# Designing a minibinder against an eL8/eL30/eS12/Gadd45 domain

An aromatic phenylalanine sits near the start of a helix in this target, a ribosomal protein eL8/eL30/eS12/Gadd45 domain-containing protein from Eubacteriales. Around it lie aliphatic side chains and a rim of polar and charged residues. Structures and binding outcomes here were all computed, with each verdict resting on a modelled interface rather than a measurement.

Target sequence: MAGTVLNMIGLARRARQVESGDAAVRSAVGRNKVRLIILAEDAAERTRKAFELVAGDAGIPLISYGSKINLGRILNKPSRSVVAIIDDNFARAIVMAMEKGGGKA

Starting 70-residue minibinder: SPEAAARGANAVAKFLLDVAERDPKALTREALREALSRLTDSERRSFLEGIGEPFFRDLVSLLREAFGSQ

The two are predicted to dock like this:
Amino acid sequence: MAGTVLNMIGLARRARQVESGDAAVRSAVGRNKVRLIILAEDAAERTRKAFELVAGDAGIPLISYGSKINLGRILNKPSRSVVAIIDDNFARAIVMAMEKGGGKA
Amino acid sequence: SPEAAARGANAVAKFLLDVAERDPKALTREALREALSRLTDSERRSFLEGIGEPFFRDLVSLLREAFGSQ
């Protein structure tokens, strides 16, 4: 069963406000489009460290949530270690759901 | 157009998030009607055709859960 945060990510996808995967997320960061980075909790350590640096350098909030499989499923894609939210409003809603609904930060 | 649908979804999300932050109980059918009334005709049409009313119901449910369950 998907949690509130996972379902918010799904809504962001339906609104076309999501990029996913290493290359697409890095490209979106470089174009200053990313408002929130979400890492799967089971992302490989190299991937986690790389995107923690990317987020830190760009001043982008980063959360850890879900699994690669669940993130892939809610995005209608293969498993995904990293997801970027492009819209401020969806990013705010997801962060607030994390803070109130017991998701992880 | 996909861009118009995205603008519609962004505007709806902004309006409903602002409502939920003040009072989650105000997330009603009337709030949806108000959110839709603020869109251009193009945005409204694209939003309803591309994303649809289930998006609203899912969004309202999730916002109520996030803001009203604490």
């Amino acid at each position: 069963m998907a949690g509130t945060v996972l379902n918010m990510i799904g809504l962001a996808r339906r609104a076309r406000q999501v990029e996913s995967g290493d290359a697409a997320v890095r490209s979106a960061v470089g174009r200053n489009k990313v408002r929130l980075i979400i890492l799967a909790e089971d992302a490989a350590e190299r991937t986690r460290k790389a995107f923690e640096l990317v987020a830190g350098d760009a001043g982008i909030p980063l959360i850890s949530y879900g699994s690669k499989i669940n993130l892939g499923r809610i995005l209608n894609k293969p498993s995904r270690s990293v997801v970027a939210i492009i819209d401020d409003n969806f990013a705010r809603a997801i962060v607030m759901a994390m803070e109130k609904g017991g998701g992880k930060a | 157009s996909p861009e118009a649908a995205a603008r519609g979804a962004n505007a709806v999300a902004k309006f409903l998030l602002d409502v939920a932050e003040r009072d989650p109980k105000a997330l009603t059918r009337e709030a949806l009607r108000e959110a839709l009334s603020r869109l251009t005709d193009s945005e409204r049409r694209s939003f309803l055709e591309g994303i649809g009313e289930p998006f609203f119901r899912d969004l309202v449910s999730l916002l109520r859960e996030a803001f009203g369950s604490q």

The binder's first helix lay against that phenylalanine, target Phe90, and its fourth helix crossed target Leu11. A script made changes to the best design so far, called the template, and each new design was compared with it. All changes were to binder residues.

## Ile51→Tyr and Leu59→Arg

Predicted affinity decreased with Ile51→Tyr in helix 3 and Leu59→Arg in helix 4. Ile51 had grazed target Arg14, and Leu59 had rested on target Leu11. The new complex could not be modelled reliably. A charge beside a hydrophobic residue may have been costly, as may the bulkier tyrosine, and both changes were dropped.

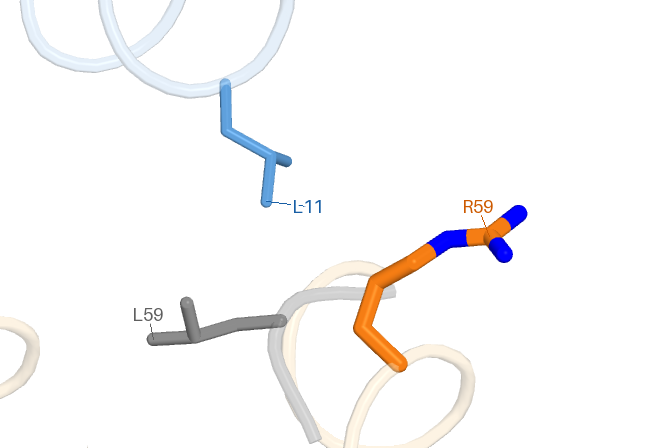
Leu59→Arg, overlaid on the template's pose near target Leu11, with the old side chain gray, the new one orange and target residues blue. Each close-up shows one of several predicted models, with close polar atoms joined by dashes; the text counts only contacts that most of the models share.

## Asn10→Leu and Asp58→Glu

Asn10→Leu in helix 1 and Asp58→Glu in helix 4 were predicted to improve binding. Asn10 had touched only target Gln17, whereas leucine also reached Asp87 and Phe90, plausibly covering the ring with nonpolar surface. Glu58 stayed on target Leu11 but lacked the aspartate's salt bridge to target Arg14. Binder Lys14 also gained a salt bridge to target Asp87. The pair entered the template, their separate contributions unknown.

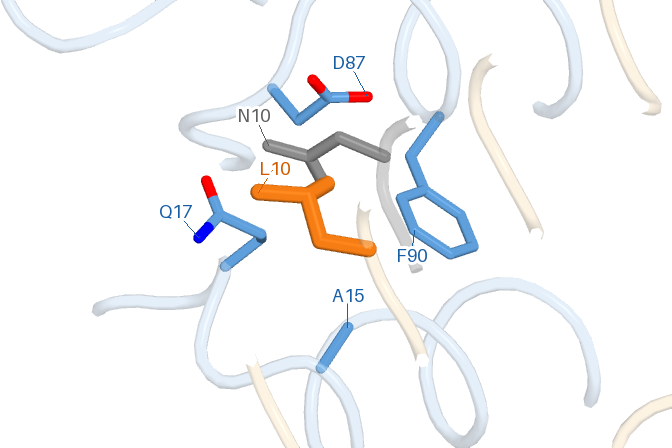
Asn10→Leu beside target Ala15, Gln17, Asp87 and Phe90.

## Glu3→Arg and Glu65→Arg

With Glu3→Arg in helix 1 and Glu65→Arg in helix 4, predicted affinity fell sharply. Glu3 had formed a salt bridge with target Arg16, and Glu65 had hydrogen-bonded to target Thr4 and, through backbone, to Lys100. No dependable binding arrangement emerged. Reversing two charges near basic target residues may have introduced repulsion. The template stood.

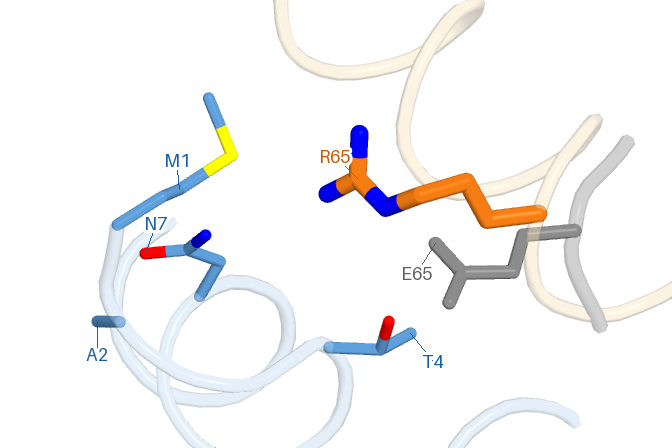
Glu65→Arg near target Met1, Ala2, Thr4 and Asn7.

## Leu10→Ile and Leu17→Asp

Leu10→Ile and Leu17→Asp, both in helix 1, were predicted to impair binding severely. Leu10 had covered target Gln17, Asp87 and Phe90, and Leu17 had met Asn89 and Ala93. The new design's placement was uncertain. Aspartate is costly to bury and seemed the likelier cause, although isoleucine's different branching could also have mattered. Neither was kept.

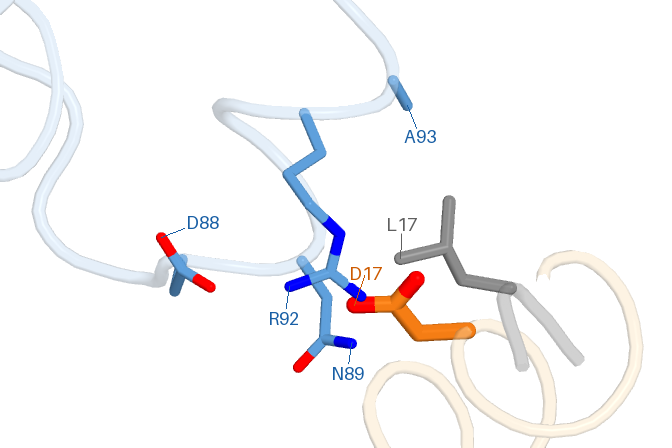
Leu17→Asp, overlaid on the template's pose near target Asp88, Asn89, Arg92 and Ala93.

## Asp18→Glu and Phe67→Tyr

Predicted affinity increased after Asp18→Glu in helix 1 and Phe67→Tyr in helix 4. Asp18 had no stable partner in the template, while the longer glutamate just reached target Asn89. Tyrosine lay on target Ala93 and Met96, as phenylalanine had. Binder Leu17 traded target Ala93 for Phe90, and Glu58 formed a salt bridge with target Arg14. Both changes were carried forward.

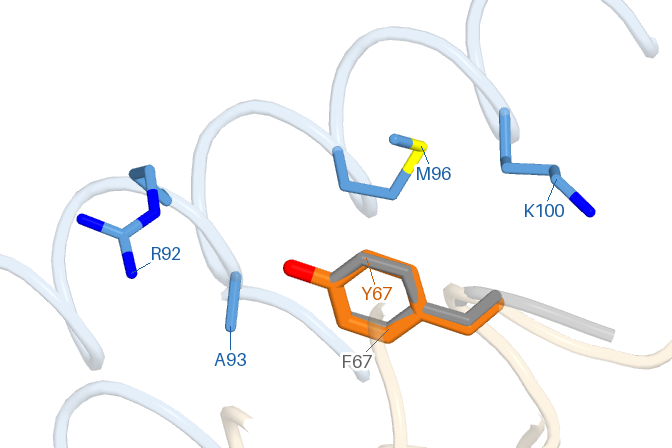
Phe67→Tyr among target Arg92, Ala93, Met96 and Lys100.

## Glu58→Thr and Ser69→Trp

A large decrease in predicted affinity followed Glu58→Thr in helix 4 and Ser69→Trp in the tail. Glu58 had touched target Leu11 and paired with target Arg14, while Ser69 had only brushed Lys100. The models gave no trustworthy complex. Losing the acid or adding a bulky ring could each have been responsible, and the design was set aside.

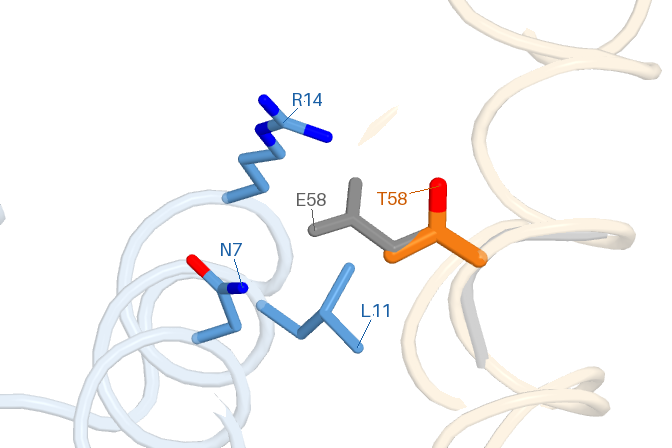
Glu58→Thr near target Asn7, Leu11 and Arg14.

## Lys14→Arg

Lys14→Arg, alone in helix 1, was predicted to improve binding. Both residues lay against target Asp87 and Asn89 and formed a salt bridge with Asp87, though arginine lost lysine's hydrogen bond to Asn89. Its broad guanidinium group may have paired better with the carboxylate, but the contacts alone did not explain the gain. This design became the template.

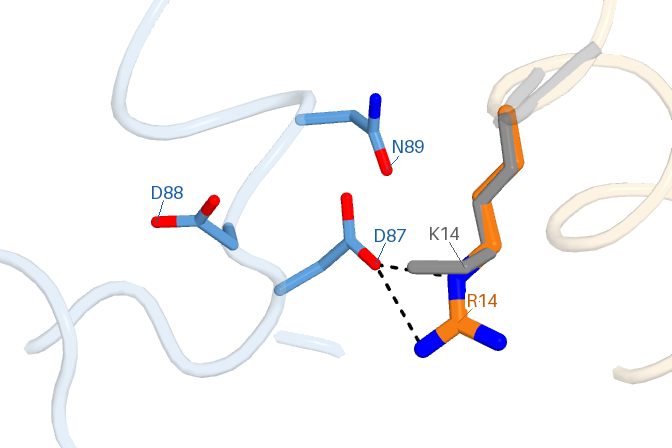
Lys14→Arg beside target Asp87, Asp88 and Asn89.

## Ala6→Tyr

Predicted affinity decreased with Ala6→Tyr in helix 1. Alanine had touched target Arg16, and tyrosine reached target Arg14 as well. The added contact did not pay off, perhaps because the ring crowded a spot suited to a small side chain. Alanine stayed.

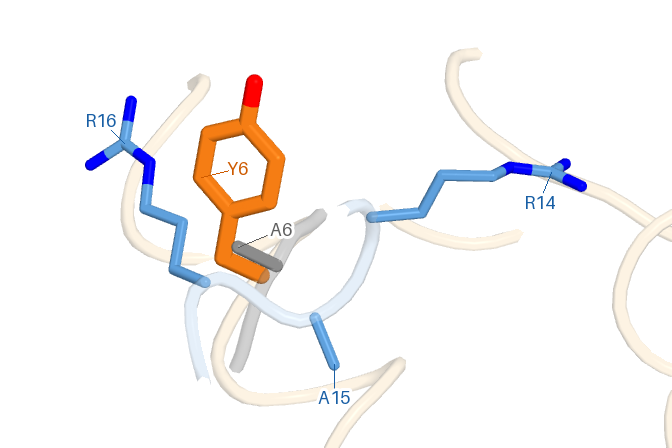
Ala6→Tyr near target Arg14, Ala15 and Arg16.

## Gly68→Phe

Just beyond helix 4, Gly68→Phe was predicted to impair binding. Glycine had made a backbone hydrogen bond to target Lys100, which phenylalanine replaced with only a glancing contact. Glycine can adopt backbone angles that strain other residues, and the bond may have needed that freedom. The change was discarded.

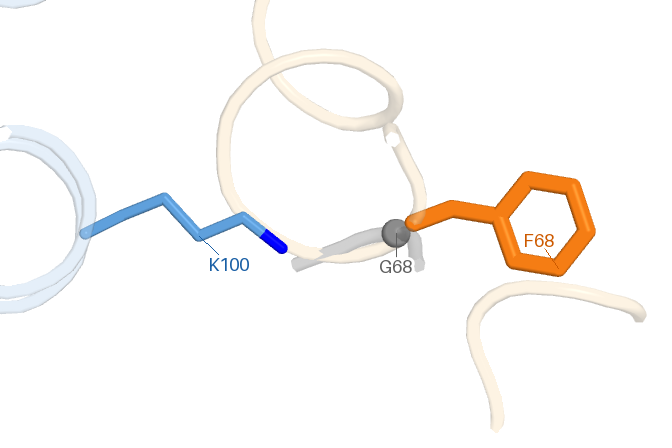
Gly68→Phe next to target Lys100.

## Tyr67→Phe

Reversing the earlier helix 4 change with Tyr67→Phe lowered predicted affinity. Both rings lay on target Ala93 and Met96, so the contacts offered no explanation. This single change did show that the predictions favored the hydroxyl in this template, and tyrosine was retained.

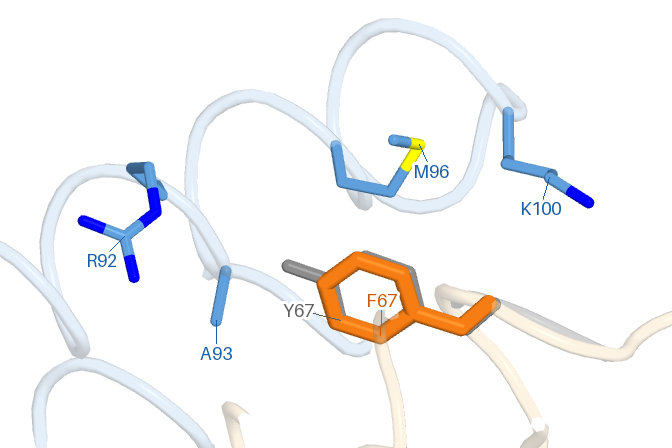
Tyr67→Phe among target Arg92, Ala93, Met96 and Lys100.

## Phe55→Val and Leu59→Ile

Phe55→Val and Leu59→Ile, both in helix 4, were predicted to impair binding greatly. Phe55 had spanned target Leu11 and Arg14, but valine lost Leu11 and hardly reached Arg14. Ile59 kept the leucine's contact with target Leu11. The missing ring was the more evident loss, though two β-branched residues might also have unsettled the helix. The template was unchanged.

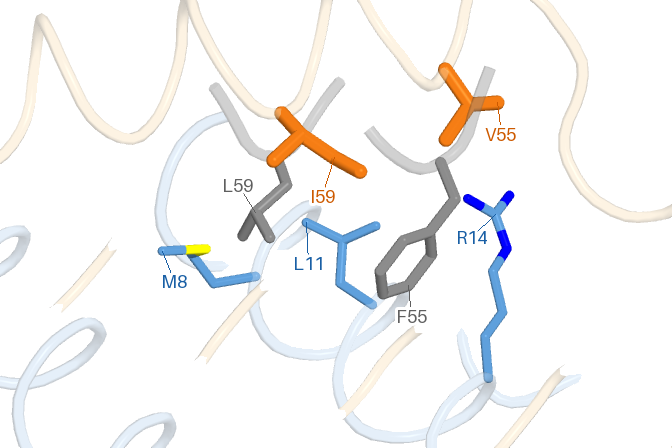
Phe55→Val and Leu59→Ile facing target Met8, Leu11 and Arg14.

## Phe55→Ser and Tyr67→His

Predicted affinity dropped steeply when Phe55→Ser was combined with Tyr67→His, toward opposite ends of helix 4. The original rings had covered target Leu11 and Arg14 at one end and Ala93 and Met96 at the other. With smaller, more polar residues, the binder had no reliable modelled position, probably because both patches lost nonpolar cover. Neither change was adopted.

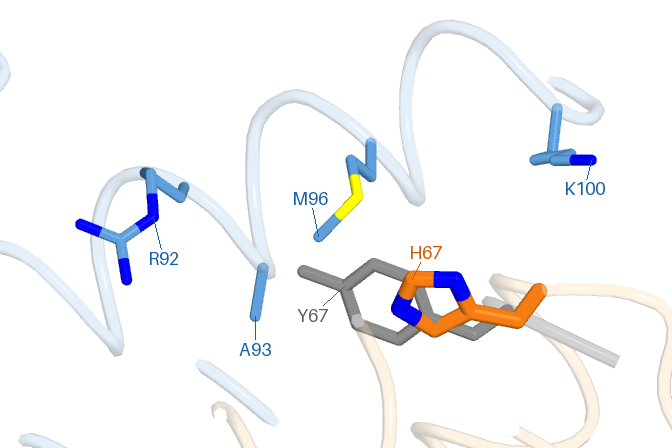
Tyr67→His near target Arg92, Ala93, Met96 and Lys100.

## Glu49→Arg

Glu49→Arg in helix 3 left predicted affinity about the same. Neither side chain made lasting contact with the target, which probably explained why this charge reversal was tolerated. The template kept glutamate.

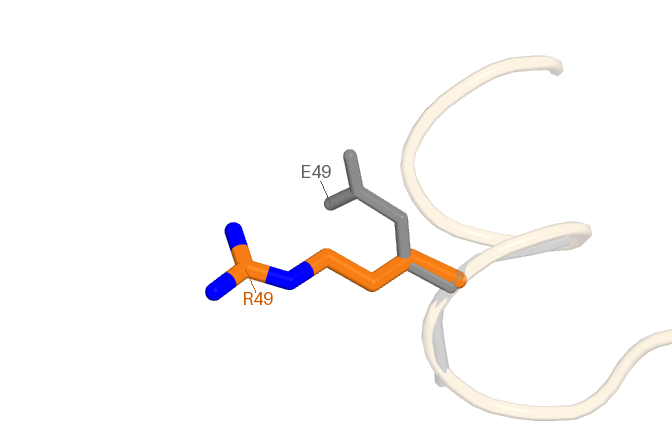
Glu49→Arg, with no target residue close enough to be drawn.

## Glu58→Lys and Leu62→Ile

Together, Glu58→Lys and Leu62→Ile in helix 4 were predicted to impair binding heavily. In this template Glu58 had touched target Leu11, and Leu62 had nestled among Thr4, Asn7, Met8 and Leu11. The new contacts could not be established. Lysine may have been repelled by nearby target Arg14, and isoleucine may have fitted less well. Both were dropped.

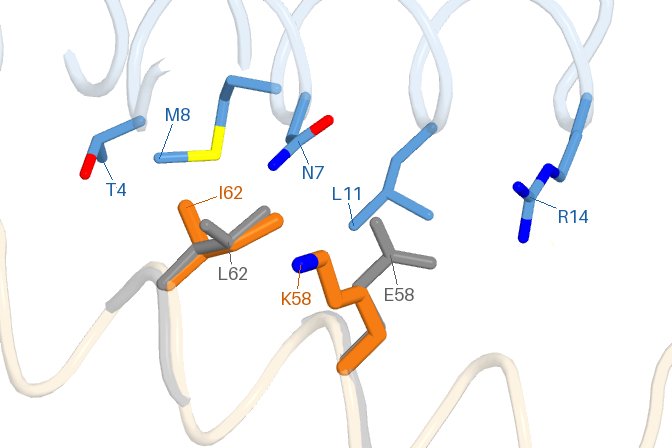
Glu58→Lys and Leu62→Ile, overlaid on the template's pose near target Thr4, Asn7, Met8, Leu11 and Arg14.

## Leu17→Ile and Ile51→Leu

Leu17→Ile in helix 1 and Ile51→Leu in helix 3 brought a large increase in predicted affinity. Ile17 kept target Asn89 and Phe90 and added Ala93. Leu51 settled against target Arg14, which isoleucine had only grazed. Target Asn89 also gained a backbone hydrogen bond with binder Arg14 and a hydrogen bond with Glu18. Both swaps preserved size and hydrophobicity, suggesting a better match of shape, though neither was tested alone. The pair joined the template.

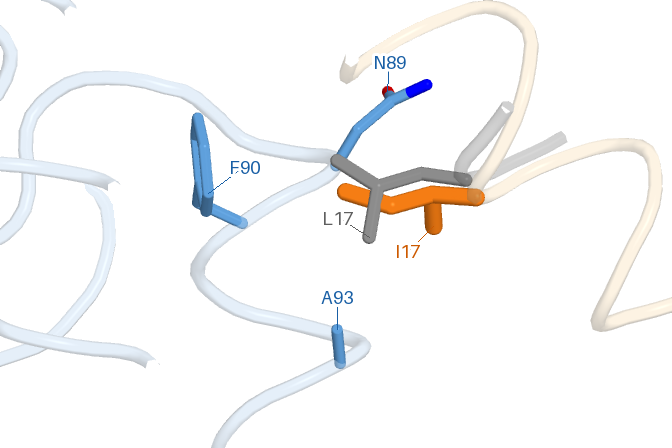
Leu17→Ile against target Asn89, Phe90 and Ala93.

## Glu58→Val and Tyr67→Gln

Predicted affinity decreased markedly with Glu58→Val and Tyr67→Gln in helix 4. Valine still touched target Leu11 but could not replace the salt bridge to target Arg14. Glutamine kept target Met96 and lost Ala93, and binder Gly68 lost its backbone bond to target Lys100. Any of these losses could have contributed, and the template stood.

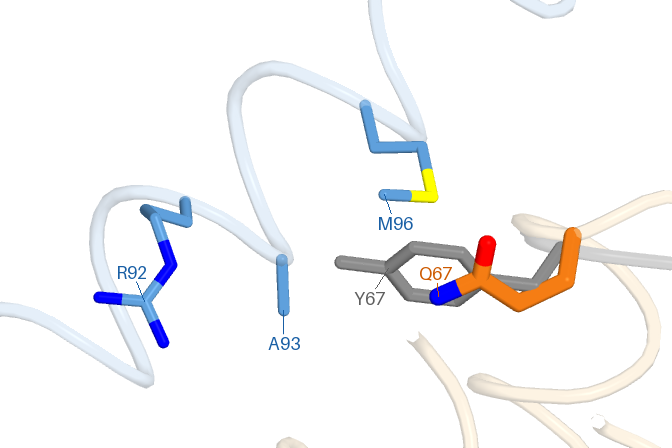
Tyr67→Gln near target Arg92, Ala93 and Met96.

## Glu21→Ala

Glu21→Ala in helix 1 made little difference to predicted affinity. It removed a salt bridge to target Arg92, and alanine found no steady partner. Binder Glu18 took over the bridge, which may have offset the loss. The change was not carried forward.

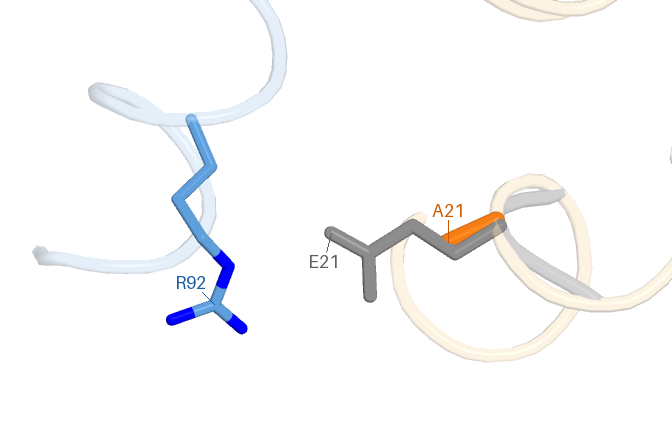
Glu21→Ala near target Arg92.

## Arg14→His and Leu62→Ile

Binder Arg14→His in helix 1, with Leu62→Ile in helix 4, was predicted to impair binding. Histidine kept the contacts with target Asp87 and Asn89, but a hydrogen bond replaced the Asp87 salt bridge. Ile62 held target Thr4, Asn7 and Met8 while losing Leu11, and binder Leu59 picked up Met8. Weaker charge pairing and a poorer fit were both plausible causes. Neither change was kept.

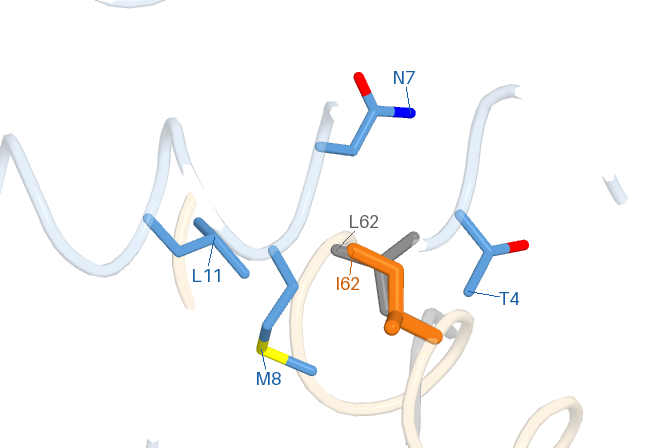
Leu62→Ile among target Thr4, Asn7, Met8 and Leu11.

## Glu21→Ala and Leu59→Ala

Predicted affinity held roughly steady with Glu21→Ala in helix 1 and Leu59→Ala in helix 4. The salt bridge from position 21 to target Arg92 disappeared, as did binder Glu18's hydrogen bond to target Asn89. Ala59 only skimmed target Leu11, while binder Glu65 gained contact with target Met1. Leucine's bulk at position 59 therefore seemed dispensable, but the template was retained.

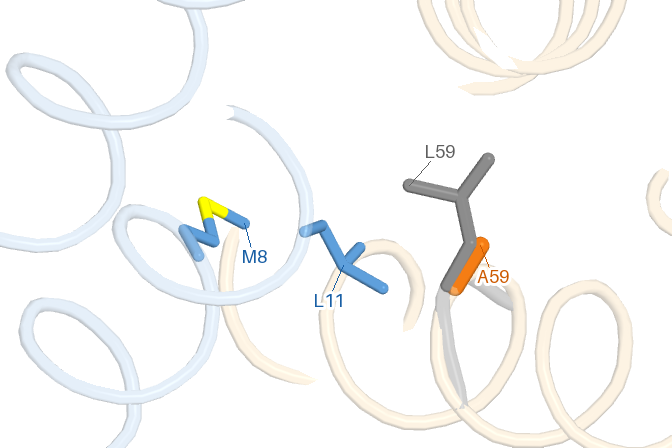
Leu59→Ala facing target Met8 and Leu11.

## The best design

The best design was the template formed by Leu17→Ile and Ile51→Leu, which also carried Asn10→Leu, Lys14→Arg, Asp18→Glu, Asp58→Glu and Phe67→Tyr. Its predicted affinity was far above that of the start, and its interface was modelled with confidence.

Final sequence: SPEAAARGALAVARFLIEVAERDPKALTREALREALSRLTDSERRSFLEGLGEPFFRELVSLLREAYGSQ

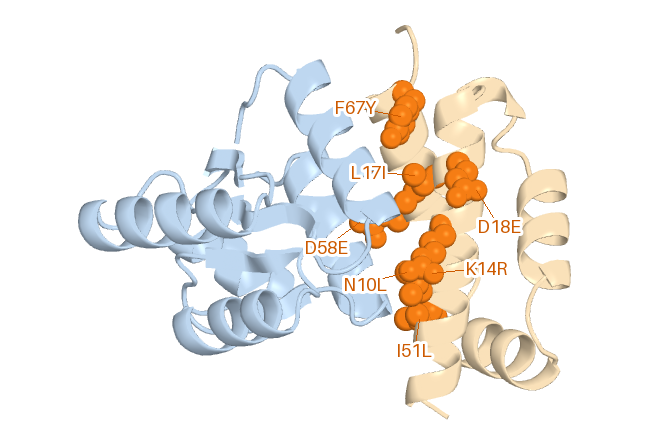
The final complex, with the target pale blue, the binder pale orange and side chains that differ from the start shown as orange spheres.

## What this target wants from a binder

The predictions favored nonpolar cover over two areas. Around target Phe90 and Ala93, this came from binder Leu10, Ala13 and Ile17, with Tyr67 extending onto Met96. Around target Leu11 and Arg14, it came from binder Leu51, the Phe55 ring and Leu62, which also reached Thr4, Asn7 and Met8.

At the rim, they favored binder Arg14 opposite target Asp87 and an acid at position 58 near target Arg14. Single changes supported arginine over lysine at binder position 14, tyrosine over phenylalanine at 67, alanine over tyrosine at 6 and glycine over phenylalanine at 68. Binder positions 21, 49 and 59 tolerated Ala, Arg and Ala respectively.

The predictions argued against charges at binder positions 17 and 59, small residues at 55, isoleucine at 62, glutamine or histidine at 67, loss of the acid at 58, and arginines at 3 and 65. Those warnings all came from paired changes, so the blame on any one residue remained an inference.